The target is bacterial holo-[acyl-carrier-protein] synthase: MVGIDIVDISRIGDVVKKYGDKFLSRVFTQQELEYAGKKRRMYESLAGRFAAKEAFIKAYGKRVGWREIEIIQRGGKPSIQCRGRLYEDVSISHERAYAVAVVMIGKGE

The starting binder is a nanobody, numbered sequentially rather than by an antibody scheme: EVQLVESGGGVVQPGGSLRLSCVASRITSKITVGAWYRQTPGNQRDWLATIIGKRVTTYADSVKGRFTVSRDNAKNTVYLQMNSLRPEDTALYYCRDRDGDYWGQGTLVTVSS

Predicted complex (target, then binder):
């Protein structure tokens, strides 16, 4: 299964301004927020992770919570940890105002 | 025009403490993500600490354990508590709202015996 999502980076900023901790703690893990807080372009990093979670949900095909999906960095490459499994077929890219993510999940769920 | 206002700088001896404050000049300019930087003459601004929401904090290695960032939502204010100050902490300290392009004017911290 293949999932793709695109996110307007400024929209992430707007949602954070409006909802603050409610949005951040509902969607992102502590480690994801700490990683993003170190980045010069923090909302770009958050938007990429949001897009990756959306792409994963589309590819996964089962009910899953936002914080059950964790984007992790290994050697500069993103992967997804979810329910004790590691999914390595993940790509995240940014262009100016947008972040895009693609996730591929093999057959067998 | 929106400005961030830093305050709390001053002269302190090594080992001392200061608390810096950062507040937005307009109520509609809520600080959503607060970040602290410092700058010495001839150098770029160095990132020190970021607070996201109320609880998520991250620090540069150079200040971890000595500096603490916090916020008071009722006052729309972000704080930087600086402990165990050293002469190399002497700099102009800036706050920034990472949500926008706003910088404060800076507050000077001088650590000298």
């Amino acid at each position: 299964m293949v999932g793709i999502d695109i996110v307007d980076i400024s929209r992430i900023g707007d949602v954070v301004k409006k909802y603050g901790d409610k949005f951040l703690s509902r969607v992102f893990t502590q480690q994801e927020l700490e990683y993003a807080g170190k980045k010069r372009r923090m909302y770009e990093s958050l938007a990429g992770r949001f897009a990756a979670k959306e792409a994963f949900i589309k590819a996964y095909g089962k009910r899953v919570g936002w914080r059950e999906i964790e984007i992790i960095q290994r050697g500069g490459k993103p992967s997804i940890q979810c329910r004790g499994r590691l999914y390595e077929d993940v790509s995240i890219s940014h262009e100016r105002a947008y972040a895009v993510a693609v996730v591929m999940i093999g057959k067998g769920e | 025009e929106v400005q961030l206002v830093e305050s709390g700088g001053g002269v302190v001896q090594p080992g001392g403490s200061l608390r810096l404050s950062c507040v937005a000049s307009r109520i509609t300019s809520k600080i959503t993500v607060g970040a602290w930087y410092r700058q010495t003459p001839g150098n770029q601004r160095d990132w020190l600490a970021t607070i996201i929401g109320k609880r998520v904090t991250t620090y540069a290695d150079s200040v971890k354990g000595r500096f603490t960032v916090s916020r008071d939502n009722a006052k729309n204010t972000v704080y930087l508590q600086m402990n165990s100050l050293r002469p190399e902490d002497t700099a102009l300290y800036y706050c920034r709202d990472r949500d926008g392009d706003y910088w404060g004017q800076g507050t000077l911290v001088t650590v000298s015996s």

Every structure here, like every gain, loss or tie in binding, is computed rather than measured.

True or false: T58V, replacing a CDR2 threonine that rests against target G37 and K38, loosens predicted binding. False; binding is roughly equal, and the starting design remains the incumbent. The valine touches target E34 instead, and binder R55 gains a backbone hydrogen bond to target D21. The threonine hydroxyl seems dispensable.

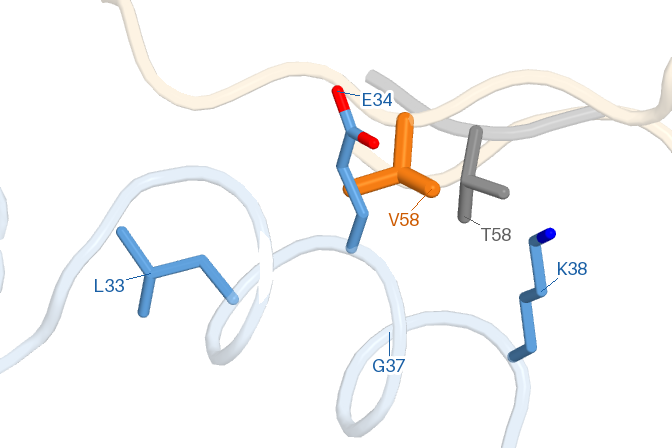
T58V, with the old side chain gray, the new one orange, and target L33, E34, G37 and K38 blue. Throughout, dashed lines are the polar contacts of just the one model drawn; only those that persist from model to model count as bonds in the text.

Binder G53 grazes target D21 and L24, while V56, T58 and D99 touch target L33, G37 and Y43 respectively. Is G53A/V56R/T58K/D99S expected to enhance or reduce affinity? It is expected to reduce it sharply. No reliable pose emerges, and no single replacement can be blamed.

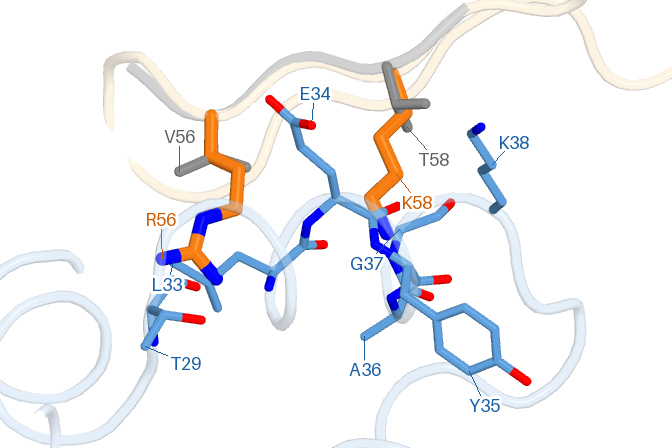
T58K and V56R laid onto the earlier pose, near target L33, E34 and G37.

If I52Y were made, where CDR2 meets target L24 and M42, would predicted binding suffer? No, it would improve, and this variant becomes the incumbent. The tyrosine keeps both contacts, adds target L33, and hydrogen-bonds to the L33 and G37 backbone. The pose shifts, giving binder G53, R55 and V56 backbone bonds to target D21. A ring with a polar tip probably suits this hydrophobic patch edged by backbone.

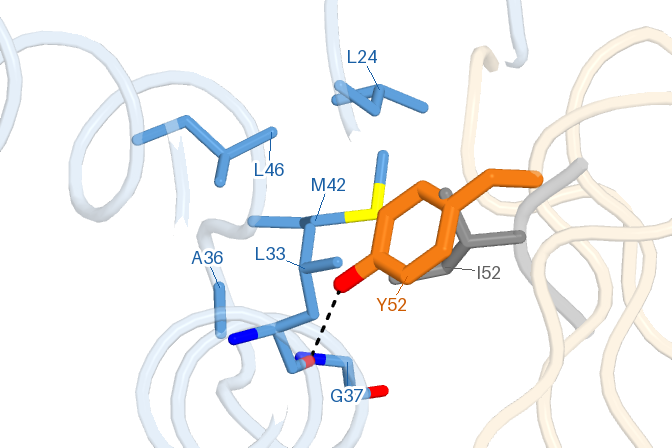
I52Y among target L24, L33, G37 and M42.

In CDR3, R98 bonds to the backbone of target G37, K39 and R40 and leans on M42. What would you expect from R98K? Expect stronger binding, probably; the replacement is carried forward. Lysine keeps all but the R40 bond, which binder R96 takes up, while framework W47 bonds to target G37. The smaller cationic tip may let its neighbours settle closer.

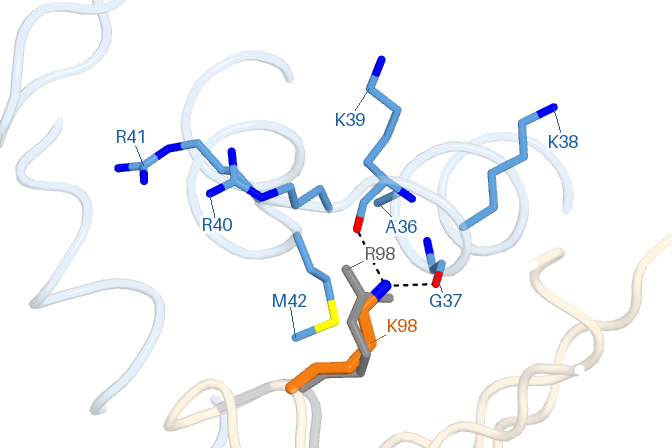
R98K beside target G37, K39, R40 and M42.

Binder G53 bonds through its backbone to target D21. Is modelled binding better after G53W, or not? It is far worse. The tryptophan lies against target K17, G20 and D21, but the backbone bonds from binder positions 53 and 54 to D21 disappear, suggesting that its bulk disturbs the loop.

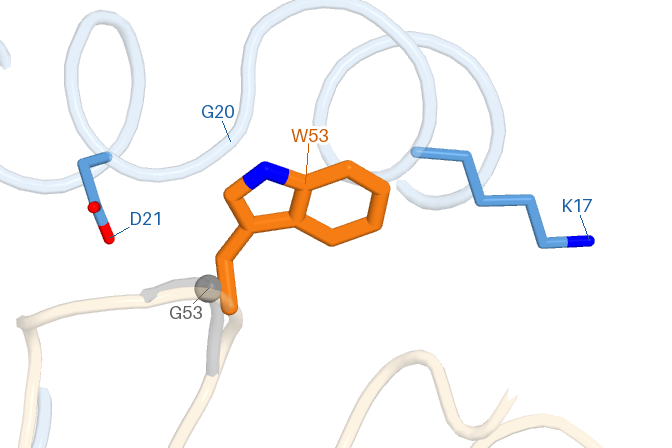
G53W beside target K17, G20 and D21.

Binder T32 grazes target K17 and Y43, G53 and K54 bond to target D21, and D99 makes a salt bridge to target K17 and a hydrogen bond to Y43. Can you tell whether T32G/G53P/K54L/D99M improves predicted affinity? Affinity drops steeply, leaving no trustworthy pose. Losing the aspartate's charge or stiffening CDR2 with proline could each contribute.

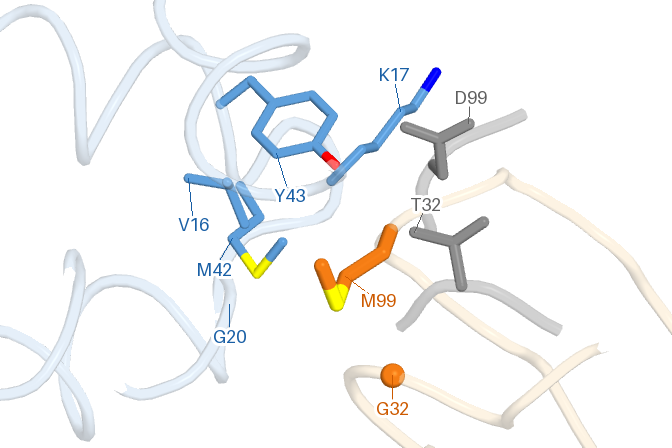
D99M and T32G near target K17 and Y43.

Binder T58 now touches target L33 and E34, while K98 bonds to target G37 and K39. True or false: T58V/K98L is predicted to bind less tightly than the incumbent. True. Valine preserves its position's contacts, but leucine keeps only target M42, and binder W47, G53 and R96 lose hydrogen bonds too. Since T58V alone is neutral in the starting design, the missing lysine amine is the likelier cause.

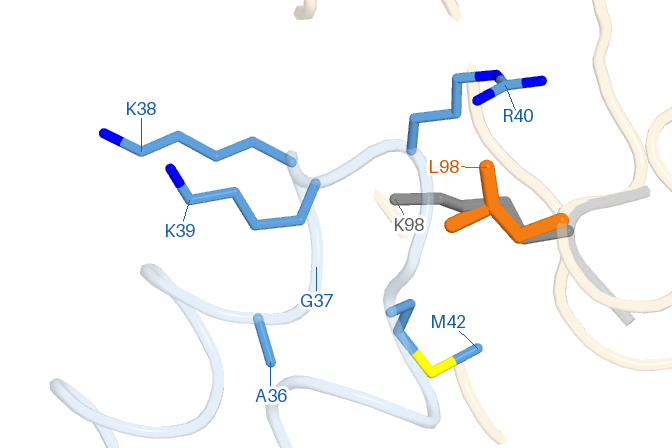
K98L beside target G37, K39 and M42.

Is Y52F, at the tyrosine bonded to the backbone of target L33 and G37, expected to raise or lower affinity? It is expected to lower it. Phenylalanine still sits against target L24, L33 and M42 and touches G37, but makes neither bond, so the hydroxyl appears to matter.

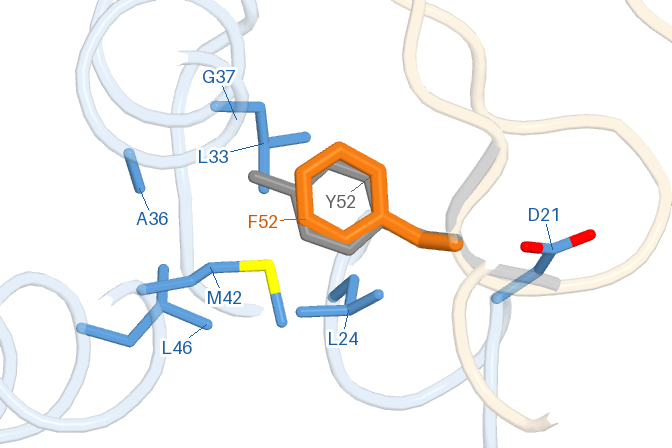
Y52F among target L24, L33, G37 and M42.

If G53S were made, at the glycine bonded to target D21, would computed binding suffer? No, it would hold about steady, and the incumbent stays. Serine bonds to D21 itself, while binder K54 and R55 lose their backbone bonds to it. Gains and losses may cancel.

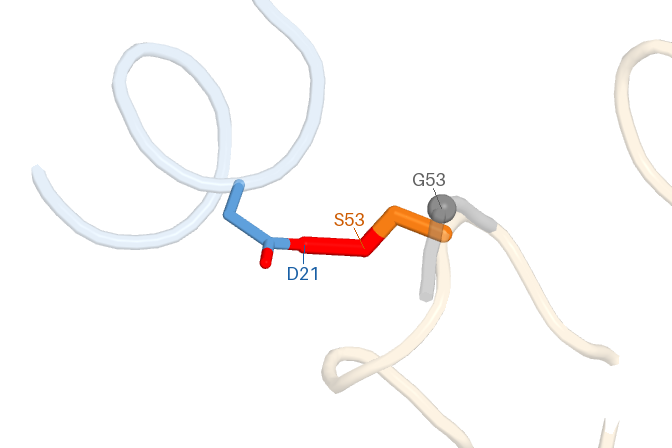
G53S beside target D21.

What would you expect from Y52W, which enlarges the ring nestled against target L24, L33 and M42? Expect much weaker binding. Tryptophan additionally touches target A36, G37 and L46, yet forfeits both backbone hydrogen bonds. Broader contact apparently cannot replace them, and the ring may crowd the site.

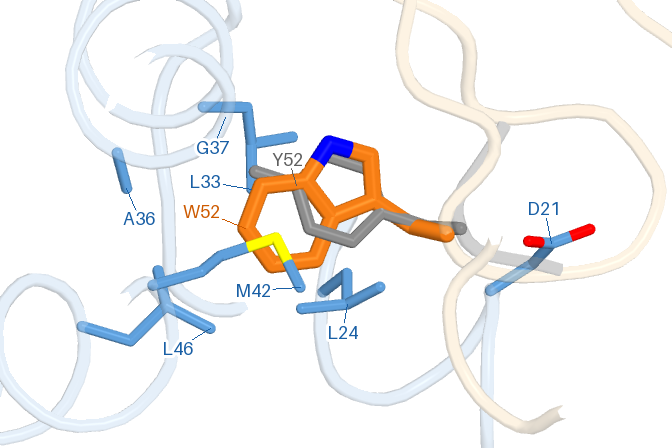
Y52W among target L24, L33, A36, M42 and L46.

Binder G34 has no lasting contact, T58 touches target L33 and E34, and Y52 and K98 both bond to target G37. Is predicted binding better after G34S/Y52L/T58V/K98L, or not? It is much worse. S34 stays unengaged and V58 keeps the threonine's contacts, but L52 reaches only target L24 and M42, and L98 merely brushes target R40. Losing both sets of backbone bonds is a plausible cause.

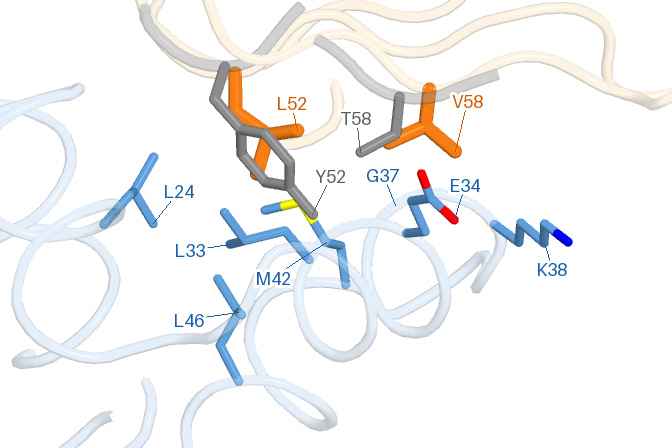
Y52L and T58V near target L24, L33, E34 and M42.

Binder T50 and Y52 both hydrogen-bond to the backbone of target G37. Would you say T50K/Y52H improves modelled affinity? No, it falls heavily, and no convincing complex forms. Lysine may be too long for the threonine's place, or histidine a poor substitute for tyrosine.

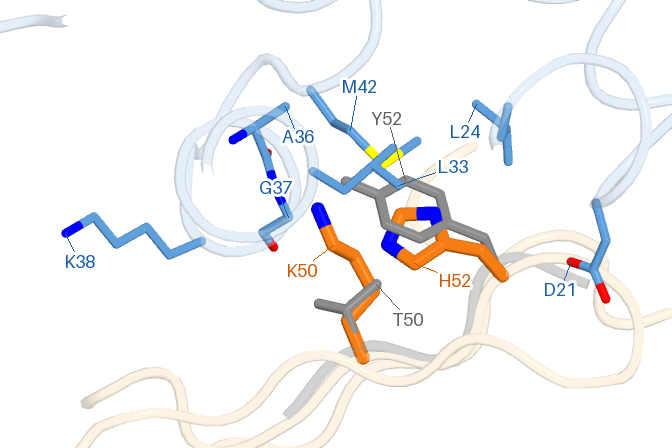
Y52H and T50K laid onto the earlier pose, near target L33, G37 and M42.

Binder T50, G53, T58 and D99 engage target G37, D21, E34 and K17 respectively. True or false: T50V/G53H/T58Y/D99L is predicted to bind less tightly than the incumbent. True, by a wide margin. The pose is too uncertain to interpret, though lost polar groups and added bulk are both suspects.

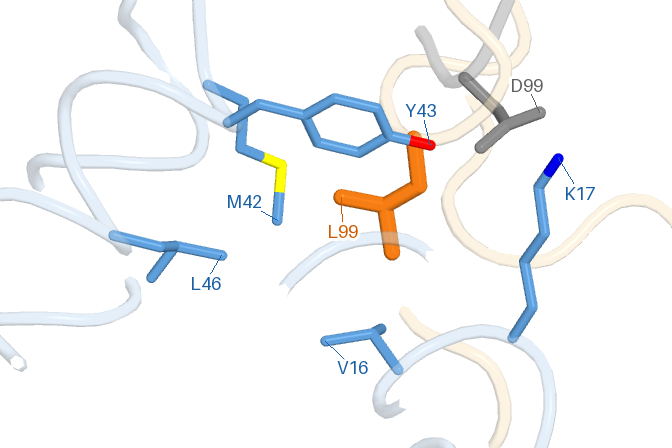
D99L near target K17, M42 and Y43.

Binder T32 skims target K17, Y52 bonds to target L33 and G37, and K54 and V56 meet target D21. Is T32L/Y52L/K54N/V56H expected to strengthen or weaken binding? It is expected to weaken it greatly. L32 touches target K17, N54 keeps its backbone bond, and H56 reaches target L24, S25 and L33. L52 lacks the tyrosine's bonds, however, which may outweigh those additions.

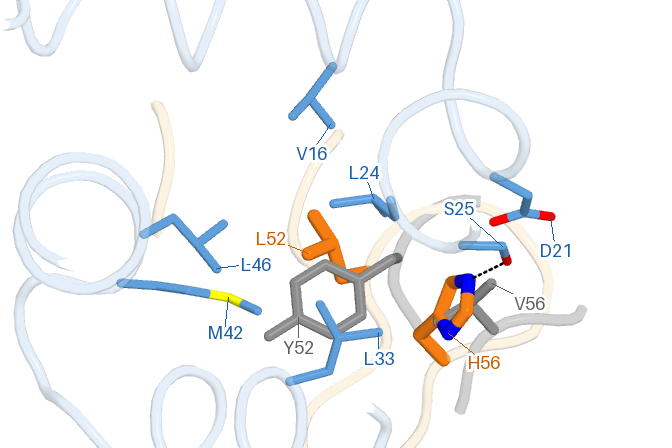
Y52L and V56H near target L24, S25, L33 and M42.

If V56K were made, at the valine resting on target D21, would predicted binding suffer? Yes, severely, with no dependable pose to explain why. Despite the nearby aspartate, a long charged side chain may fit poorly beside the target's leucines.

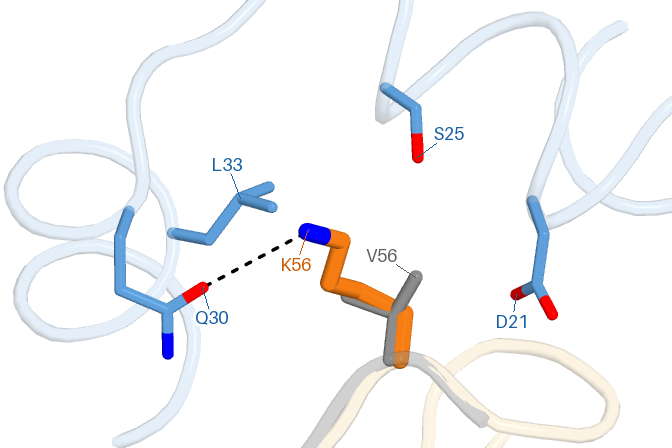
V56K near target D21, S25, Q30 and L33.

Binder V56 touches target D21, and D99 holds target K17 and Y43. What would you expect from V56T/D99P? Weaker binding is the likely result. T56 bonds to target D21 through both backbone and side chain and touches L24. P99 still touches target Y43 but loses the salt bridge and hydrogen bond, which may cost more than threonine gains.

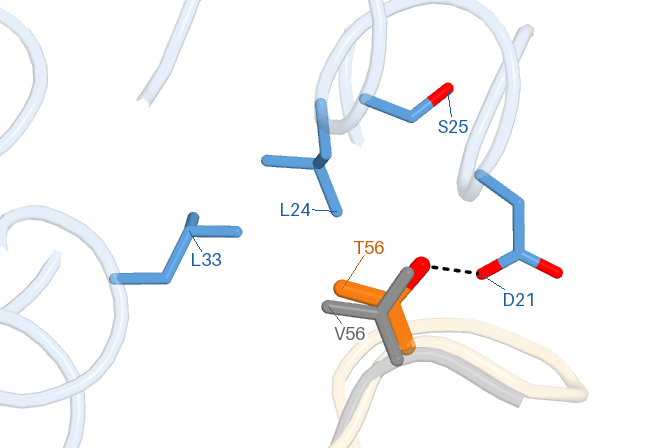
V56T near target D21, L24 and L33.

Binder T50, T57 and R96 bond to target G37, Q30 and R40 respectively, and T58 touches target L33 and E34. Is computed binding better after T50D/T57R/T58V/R96K, or not? It is far worse, and the binder cannot be placed reliably. A carboxylate against the backbone of target G37 is one possible cause.

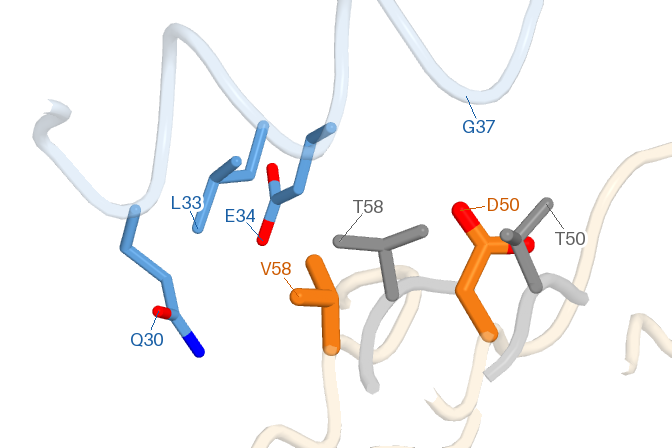
T58V and T50D near target L33, E34 and G37.

Binder V56 lies against target D21, and T58 against target L33 and E34. Can you tell whether V56I/T58V improves predicted affinity? It does, and this variant becomes the incumbent. Isoleucine extends to target S25 and L33, while valine keeps the threonine's contacts. The added packing probably helps, although V56I is not tested alone.

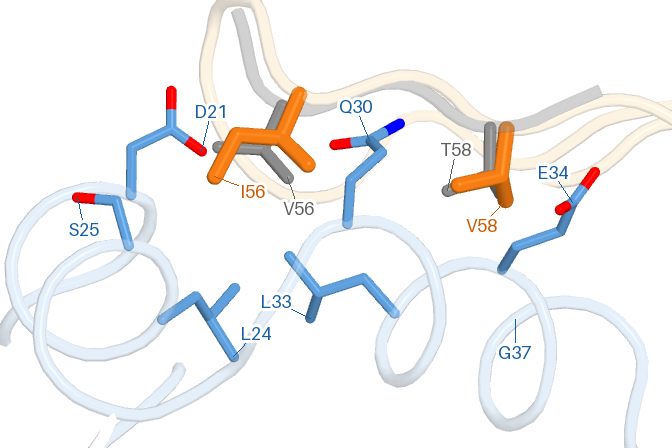
V56I and T58V near target D21, S25, L33 and E34.

Binder G53 and R55 make backbone bonds to target D21, I56 touches target D21, S25 and L33, and G100 in CDR3 has no stable contact. True or false: G53A/R55T/I56T/G100Y is predicted to bind less tightly than the incumbent. False; it is predicted to bind more tightly, and it is kept. A53 rests on target G20 and D21, both threonines bond to D21 through backbone and hydroxyl, and binder Y100 remains unengaged. The richer network around D21 may explain the gain, but no replacement is isolated.

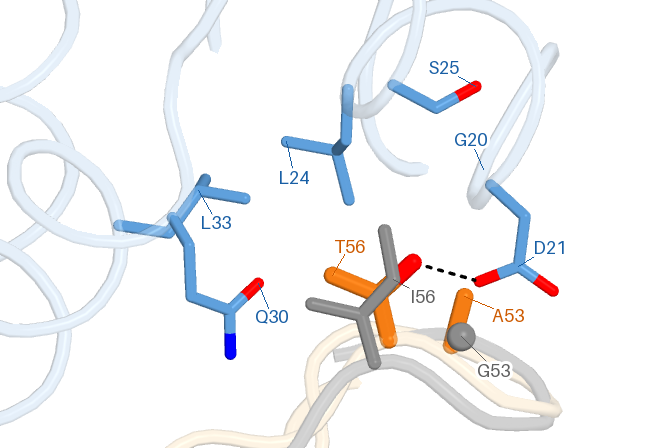
I56T and G53A near target G20, D21 and L24.

The best design carries I52Y/G53A/R55T/V56T/T58V/R98K/G100Y and is predicted to bind far better than the start: EVQLVESGGGVVQPGGSLRLSCVASRITSKITVGAWYRQTPGNQRDWLATIYAKTTTVYADSVKGRFTVSRDNAKNTVYLQMNSLRPEDTALYYCRDKDYDYWGQGTLVTVSS

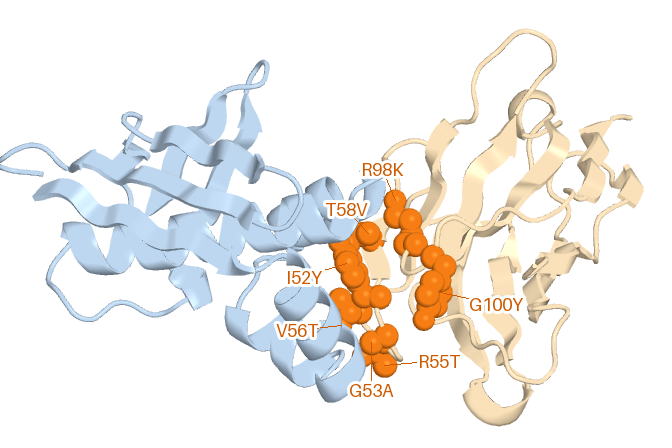
The final complex, with the target pale blue, the binder pale orange and side chains that differ from the start as orange spheres.

The predictions favor a binder that hydrogen-bonds to this target's backbone while covering its hydrophobic patch. Tyrosine at binder position 52 does both, lying on target L24, L33 and M42 and bonding to L33 and G37. Lysine is preferred at 98, joining binder W47 and T50 around target G37. Near target D21, the favored CDR2 loop has a small residue at 53 and threonines at 55 and 56, a combination supported as a group. Valine serves at 58, and aspartate at 99 seems worth keeping for target K17 and Y43, though it is never changed alone.

The predictions disfavor removing the hydroxyl or enlarging the ring at 52, placing bulk at 53, and putting a long positive side chain at 56. Extra contact appears to be a poor trade when it costs well-placed hydrogen bonds.